The starting design was an 80-residue minibinder against immunity protein 8 of a polymorphic toxin system from an unclassified Microbacterium. All structures and binding effects described here were computed, and none was measured.

Target sequence: MKLDSGVITAELRYIYSTDIDVDTYRSPTPDDDGQWIRLIVGPKDALGEESLDVLVCTSHWLAREIRDNGPRLVRHTLLMPEFDIHTAEAILRREVEKATGETWEDVAQSLVQTGYWEFDSYRP

Starting design: MNEAVEEGFRELERQVRALPESDPKKFFKALYLAVQFLKANGLGELAEELKEPHRRNPRGDRDRYSLLRRVRERVRRYLQ

Backbone model:
């Protein structure tokens, strides 16, 4: 049915990181943390996947980052009062699953607002 | 030094082989473990080199056993 309706919905398949284990990580400094998180997304009930990178961080972490490395345009960032990867995943899942369209390309384009595509610019 | 690194690598192998086949994240968990192994042994530069290809092409090789071979090879060459 959903395939035949002409509406494609994005699904968050999972998240991962090379720097933390997203399943077990507990921030040692919950009010001062920042982690790049990769989201694996694809069309619901269909093959295919893309990846998006999102910075998940707290205001203290971001302030320190800016102080140390200079001004930045803030994009593709989930800013949280305290770092909690499970809460972050739940929020990101809701945002991803709002993306719908007639083609996967339309859906993927709308996801650009959430995070960097896998082939986008370098990030630190 | 080399003996400690080899023992650490054997532990990495055990951890990676223990990852459930059903876990869709198993390759990326293996990658995380490999990065931690390298950092713990003072090989942080190698850890960064290991991460970069998978950041750029996450749909590439996702075979955790191939990953273990690459880590062993890179460590051996680095320590020569």
């Amino acid at each position: 049915m959903k395939l035949d309706s002409g509406v494609i919905t994005a699904e968050l398949r999972y998240i991962y990181s090379t720097d933390i284990d997203v399943d077990t990580y507990r921030s040692p400094t919950p009010d001062d943390d920042g982690q790049w998180i990769r989201l694996i997304v694809g069309p619901k009930d269909a093959l295919g996947e893309e990846s998006l990178d999102v910075l998940v961080c707290t205001s203290h972490w971001l302030a320190r980052e800016i102080r140390d490395n200079g001004p930045r345009l803030v994009r593709h960032t989930l800013l949280m009062p305290e770092f909690d990867i499970h809460t972050a995943e739940a929020i990101l899942r809701r945002e991803v699953e709002k993306a719908t369209g007639e083609t996967w390309e339309d859906v993927a384009q709308s996801l650009v607002q959430t995070g960097y595509w896998e082939f986008d610019s370098y990030r630190p | 030094m080399n003996e400690a690194v080899e023992e650490g690598f054997r532990e990495l192998e055990r951890q990676v082989r223990a990852l459930p086949e059903s876990d869709p994240k198993k390759f990326f968990k293996a990658l995380y473990l490999a990065v931690q192994f390298l950092k713990a042994n003072g090989l942080g530069e190698l850890a960064e080199e290991l991460k970069e290809p998978h950041r750029r092409n996450p749909r590439g090789d996702r075979d955790r056993y191939s990953l273990l071979r690459r880590v062993r090879e890179r460590v051996r060459r680095y320590l020569q």

The binder's second helix lay along a target strand and the loop after it. Its Pro24, Lys25 and Phe28 met the target's Tyr14 and Tyr16, while Leu31 and Tyr32 covered the target's Thr18 through Asp21. Binder lysines 25 and 29 paired with the target's Asp23, and lysines 39 and 51 with its Asp19. Further along, the binder's third helix reached the target's Arg38, and the following loop offered Arg59 and Arg62 to an acidic patch around the target's Glu49.

Each round changed the binder and compared the result with the incumbent, the best design up to that point.

## Round 1: position 62

With arginine 62 changed to isoleucine, the binder was predicted to bind far worse, and the starting design stayed. The arginine had hydrogen-bonded to the target's Tyr14 and formed a salt bridge with its Glu49. Isoleucine can do neither, which may explain why the variant could not be placed reliably on the target.

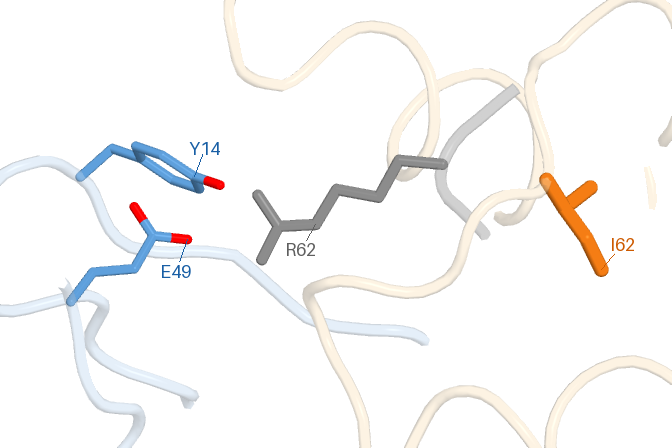
Arginine 62 to isoleucine near the target's Tyr14 and Glu49, with the old side chain gray, the new one orange and target residues blue. These views use one predicted model apiece and draw its polar contacts as dashes; a bond that most other predictions lack is treated as absent in the text.

## Round 2: position 59

The arginine 59 to tyrosine variant was modelled as a worse binder than the incumbent and was set aside. Arginine had lain against the target's Glu49, bonded to its backbone and paired with Glu118. Tyrosine bonded to the target backbone from Glu49 to Ser51 and touched Phe119, but these additions apparently did not make up for the lost salt bridge.

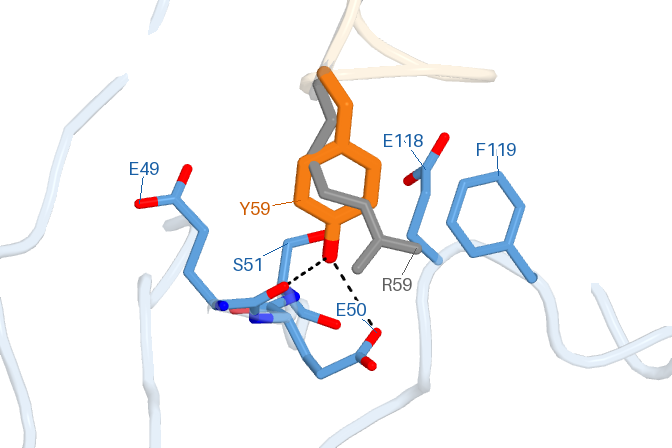
Arginine 59 to tyrosine beside the target's Glu49, Glu50, Ser51, Glu118 and Phe119.

## Round 3: position 59

Changing arginine 59 to histidine was predicted to enhance affinity, and this variant became the incumbent. Histidine hydrogen-bonded to the target's Glu49 and rested against both it and Glu50, while the binder's Pro58 gained contact with the target's Arg38. The Glu118 salt bridge was gone here too, so it was evidently dispensable. A compact polar ring may simply fit this spot better than arginine or tyrosine.

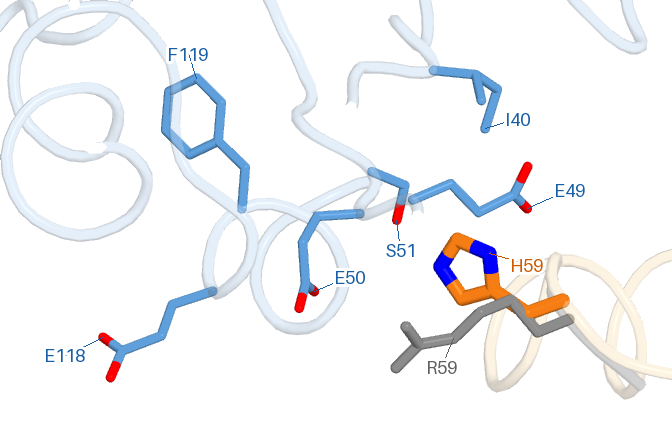
Arginine 59 to histidine among the target's Ile40, Glu49, Glu50, Ser51, Glu118 and Phe119.

## Round 4: position 66

Changing serine 66 to glutamate brought no real shift in predicted binding, so the incumbent was retained. Neither side chain, on the binder's fourth helix, kept in contact with the target.

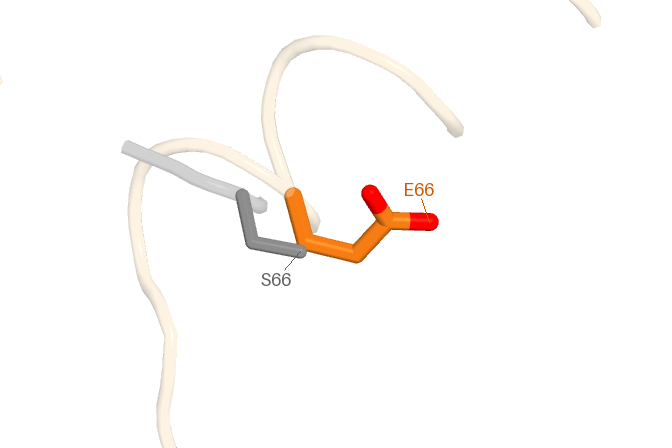
Serine 66 to glutamate, with no target residue close enough to draw.

## Round 5: positions 31, 35 and 51

Leucine 31 to valine, valine 35 to aspartate and lysine 51 to valine left the binder with far weaker expected binding, and all were dropped. No dependable binding arrangement emerged. All three original residues had bordered the target's Thr18, Val35 only marginally, and Lys51 had also paired with Asp19. Shorter side chains and a new acid near that aspartate plausibly spoiled both fit and charge, though the effects could not be separated.

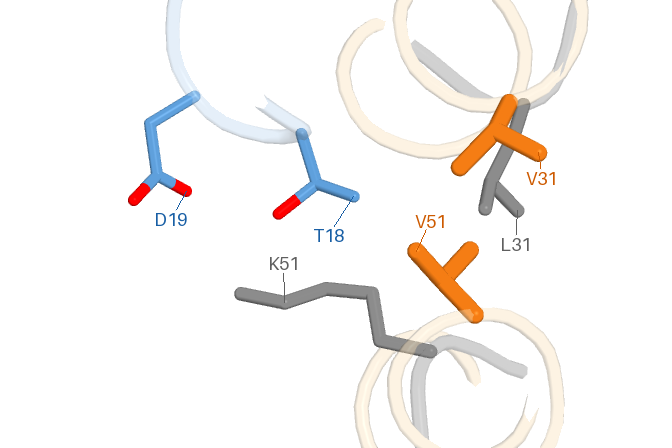
Lysine 51 to valine and leucine 31 to valine, overlaid on the earlier design's pose by the target's Thr18 and Asp19.

## Round 6: positions 32, 35 and 36

Tyrosine 32 to glutamate, valine 35 to tyrosine and glutamine 36 to arginine greatly weakened the modelled interface, and the incumbent stood. The variant's position on the target was uncertain. Tyr32 had spread across the target's Asp19, Ile20 and Asp21, whereas the other two only grazed that loop. Putting an acid between two aspartates was one likely problem, and crowding from the larger neighbors another.

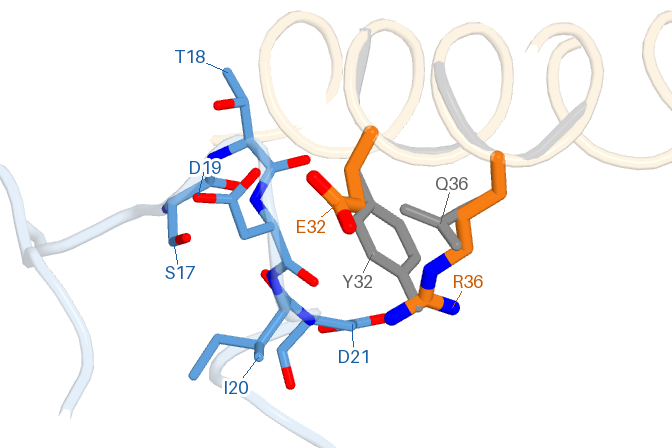
Tyrosine 32 to glutamate and glutamine 36 to arginine, overlaid on the earlier design's pose along the target's Ser17 to Asp21.

## Round 7: positions 28, 32 and 59

With phenylalanine 28 changed to tyrosine, tyrosine 32 to phenylalanine and histidine 59 back to arginine, predicted binding was far worse, and nothing was kept. No convincing complex resulted. The reversion undid the gain of round 3, and a new hydroxyl at 28 may have sat poorly against the target's Tyr14 and Tyr16. The part played by the hydroxyl lost at 32 was unclear.

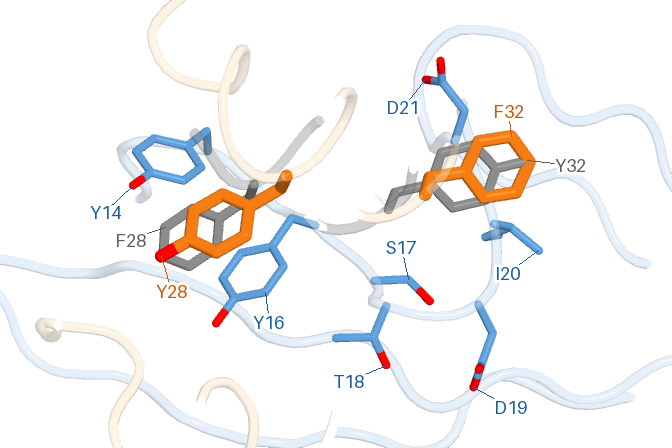
Tyrosine 32 to phenylalanine and phenylalanine 28 to tyrosine near the target's Tyr14 and Tyr16 through Asp21.

## Round 8: position 62

The arginine 62 to leucine variant was a far worse binder than the incumbent in the prediction and was discarded. Leucine made no lasting contact in place of the bonds to the target's Tyr14 and Glu49. The binder's His59 also lost its bond to Glu49 and its contact with Glu50. Together with round 1, this suggested that Arg62 anchored the loop in a way these hydrophobic residues could not.

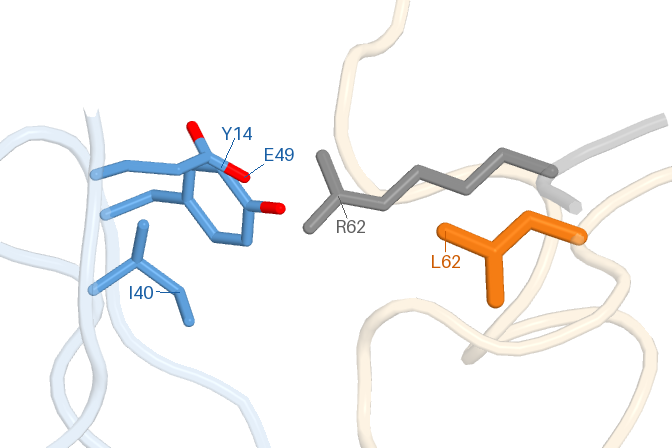
Arginine 62 to leucine near the target's Tyr14, Ile40 and Glu49.

## Round 9: positions 25, 29 and 32

Lysine 25 to arginine, lysine 29 to histidine and tyrosine 32 to phenylalanine were together predicted to reduce affinity and were not adopted. Arg25 preserved the contacts with the target's Tyr14 and Asp23, and Phe32 still covered the loop, adding Thr18. The shorter, mostly uncharged His29 lost the salt bridge to the target's Asp23, making it the likeliest cause, though an unproven one.

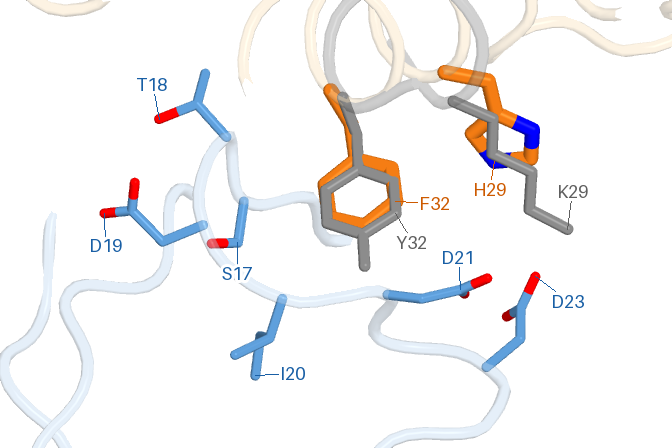
Tyrosine 32 to phenylalanine and lysine 29 to histidine by the target's Ser17 through Asp21 and Asp23.

## Round 10: positions 22, 55 and 66

Serine 22 to aspartate, arginine 55 to aspartate and serine 66 to glutamate improved predicted binding, and all three were carried forward. Only position 55 engaged the target, keeping a backbone hydrogen bond with Arg38. An acid plausibly suited the target's nearby Arg38 and Arg123 better than another arginine, although this change was not isolated. The binder's Lys25, Tyr32 and His59 also gained contacts with the target's Val22, Thr18 and Ser51, respectively.

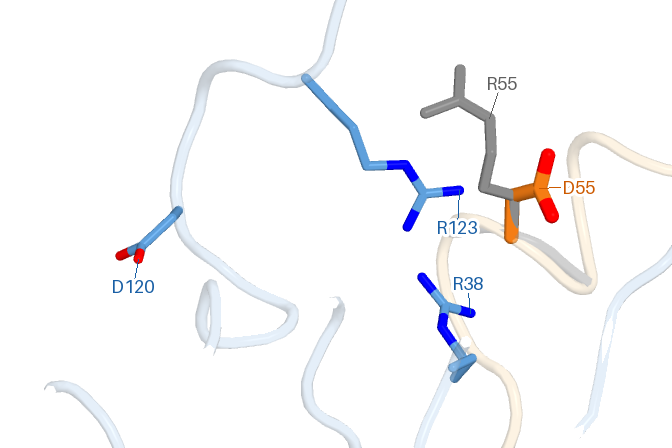
Arginine 55 to aspartate near the target's Arg38, Asp120 and Arg123.

## Round 11: positions 39, 51 and 55

Lysine 39 to glutamate, lysine 51 to arginine and aspartate 55 to proline left the binder predicted to hold the target far less tightly, so the incumbent remained. The variant had no well-defined placement. Both lysines had paired with the target's Asp19, which Glu39 would be expected to repel. Arg51 conserved its charge, but proline removed the acid near the target's Arg38 and could have distorted the third helix.

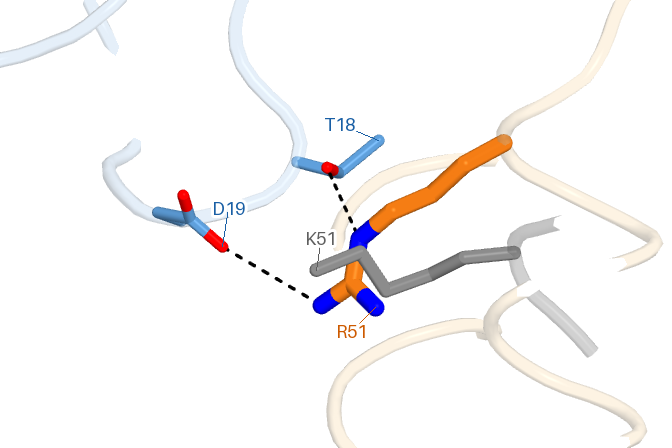
Lysine 51 to arginine beside the target's Thr18 and Asp19.

## Round 12: positions 31, 59 and 62

Leucine 31 to arginine, histidine 59 to proline and arginine 62 to leucine sharply weakened the computed interface and were rejected. The model could not dock this variant with confidence. It lacked both side chains that had bonded to the target's Glu49 and put a charge where leucine had met Thr18. Leu62 had already been very costly alone, so little could be learned about the other two.

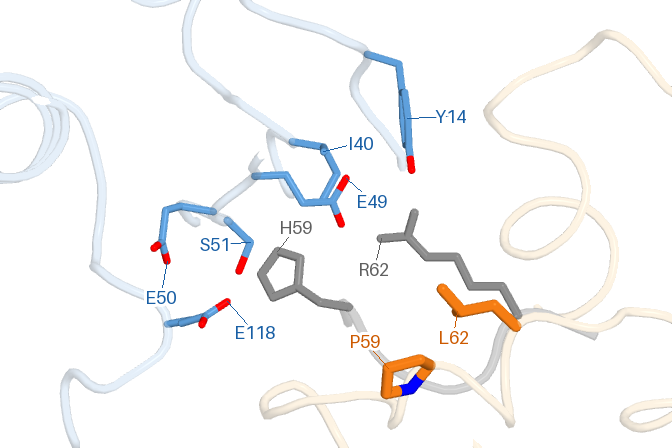
Histidine 59 to proline and arginine 62 to leucine, overlaid on the earlier design's pose near the target's Tyr14, Glu49, Glu50 and Ser51.

## Round 13: position 26

With lysine 26 changed to serine, predicted binding was worse, and the incumbent was kept. Neither residue steadily touched the target, so the effect seemed indirect. The binder's Lys29 gained a salt bridge with the target's Asp21 and Val35 met Thr18, but Lys51 lost its pairing with Asp19 and Lys25 its contact with Val22.

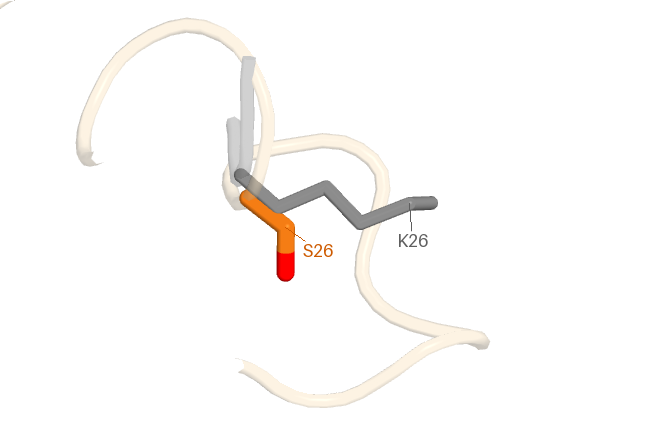
Lysine 26 to serine, with no target residue near enough to show.

## Round 14: positions 25, 36 and 58

The variant with lysine 25 to leucine, glutamine 36 to arginine and proline 58 to methionine was modelled as a far worse binder and went no further. How it would sit was unresolved. Leucine could not reproduce the salt bridge to the target's Asp23, and losing the proline that rested on the target's Arg38 may have loosened the binder's loop. Gln36 had only brushed the target, and no single change could be blamed.

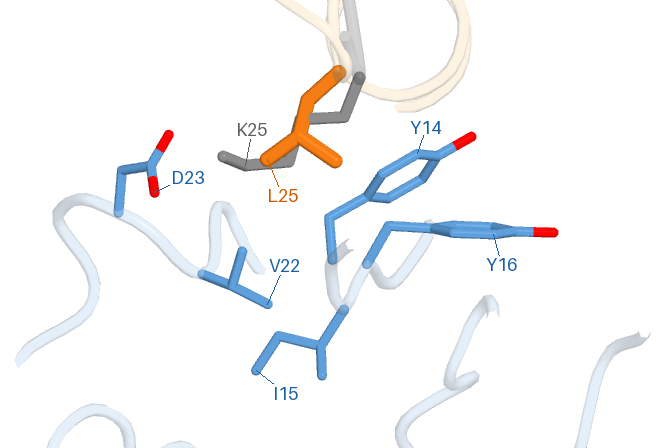
Lysine 25 to leucine, overlaid on the earlier design's pose near the target's Tyr14, Tyr16, Val22 and Asp23.

## Round 15: position 55

Changing aspartate 55 to asparagine reduced predicted affinity, so the aspartate stayed. The backbone hydrogen bond with the target's Arg38 survived, while the binder's Lys25 lost touch with the target's Val22. Because the two side chains are nearly the same size, the result pointed to negative charge as the useful feature here.

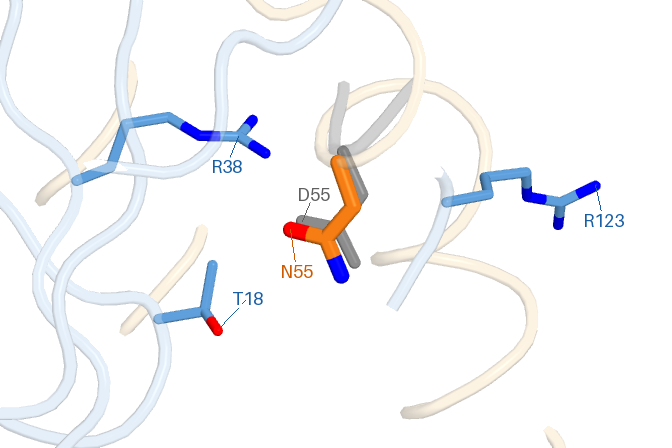
Aspartate 55 to asparagine near the target's Thr18, Arg38 and Arg123.

## Round 16: positions 15, 26 and 53

Glutamine 15 to glutamate, lysine 26 to serine and proline 53 to glutamate gave an improvement in computed binding and a new incumbent. None of these positions held a target contact before or after. As in round 13, the binder's Lys29 reached the target's Asp21 and Val35 met Thr18, but this time Lys51 kept its salt bridge. Lys25 lost the target's Val22, and His54 its backbone bond with Arg38.

Since Ser26 alone had been unfavorable, the gain appeared to need one or both glutamates. Removing a proline may have steadied the third helix, but the contacts did not establish a cause.

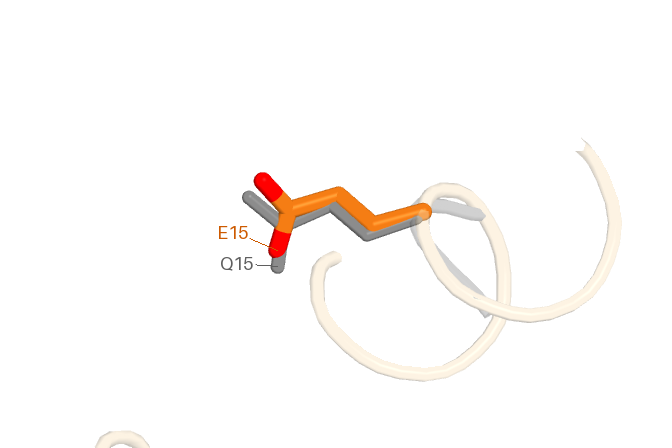
Glutamine 15 to glutamate, with no target residue within drawing range.

## Round 17: position 51

Changing lysine 51 to proline left the binder far less tightly bound in the prediction, and the lysine was retained. Proline still touched the target's Thr18 but could not pair with Asp19. The binder's His54 also lost its hold on the target's Tyr16, and His59 its bond to Glu49, suggesting that the disturbance spread along the helix and into the loop.

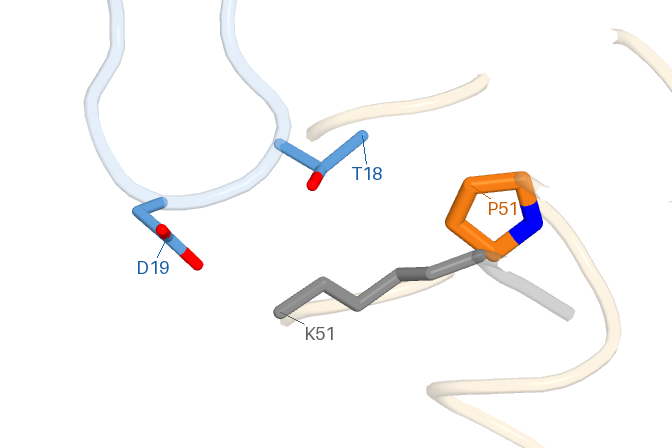
Lysine 51 to proline beside the target's Thr18 and Asp19.

## Round 18: positions 24, 29 and 32

Proline 24 to leucine, lysine 29 to tyrosine and tyrosine 32 to phenylalanine weakened the modelled interface, leaving the incumbent in place. Leu24 and Phe32 kept their predecessors' contacts. Tyr29 hydrogen-bonded to the target's Asp21 but gave up the salt bridges to both Asp21 and Asp23. This echoed round 9, although both variants also carried Phe32, which was never tested alone.

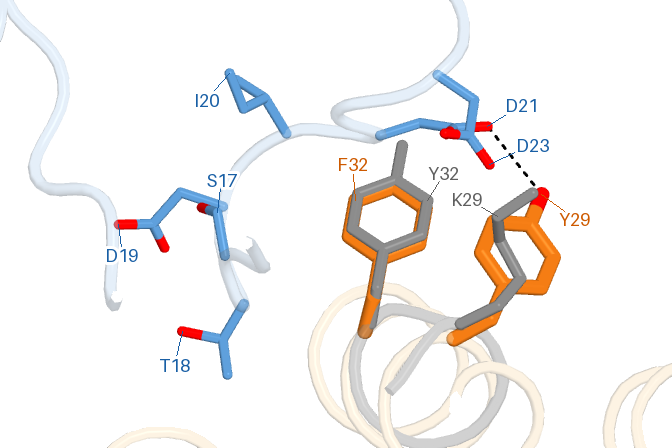
Tyrosine 32 to phenylalanine and lysine 29 to tyrosine near the target's Ser17 through Asp21 and Asp23.

## The final design and the target's preferences

The best design overall came from round 16. It carried Glu15, Asp22, Ser26, Glu53, Asp55, His59 and Glu66, and was predicted to bind far better than the start, with a confidently modelled interface.

Final design: MNEAVEEGFRELEREVRALPEDDPKSFFKALYLAVQFLKANGLGELAEELKEEHDRNPHGDRDRYELLRRVRERVRRYLQ

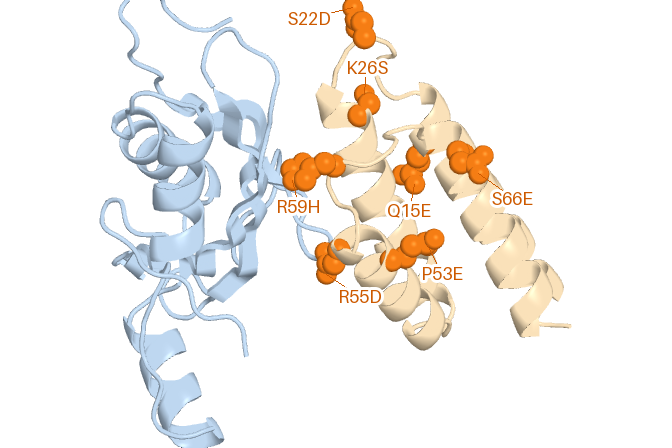
The final complex, with the target pale blue, the binder pale orange and side chains that differ from the start as orange spheres.

The predictions favored a second helix with nonpolar and aromatic side chains against the target's Tyr14, Tyr16 and Thr18 through Asp21. Pro24, Phe28, Leu31, Tyr32 and Val35 supplied these, and Gln36 bonded to the backbone of the target's Thr18. Around them, the favored design kept binder lysines 25 and 29 facing the target's Asp23, with Lys29 also reaching Asp21, and lysines 39 and 51 facing Asp19. Most of these positions were changed only in groups, so their individual importance remained uncertain.

Beyond that helix, the predictions favored an acid at binder position 55, which formed a salt bridge with the target's Arg38 in the final model, next to His54 on the target's Tyr16. At the target's Glu49 they favored a compact histidine at binder position 59 and an arginine at 62.

The clearest changes to avoid were aliphatic residues at 62, proline at 51, tyrosine at 59 and loss of the negative charge at 55. Variants that removed lysines from the target's aspartate-rich loop, or put acids against it, also fared poorly in the predictions. Positions outside the interface could still shift predicted binding, and were best judged in combination.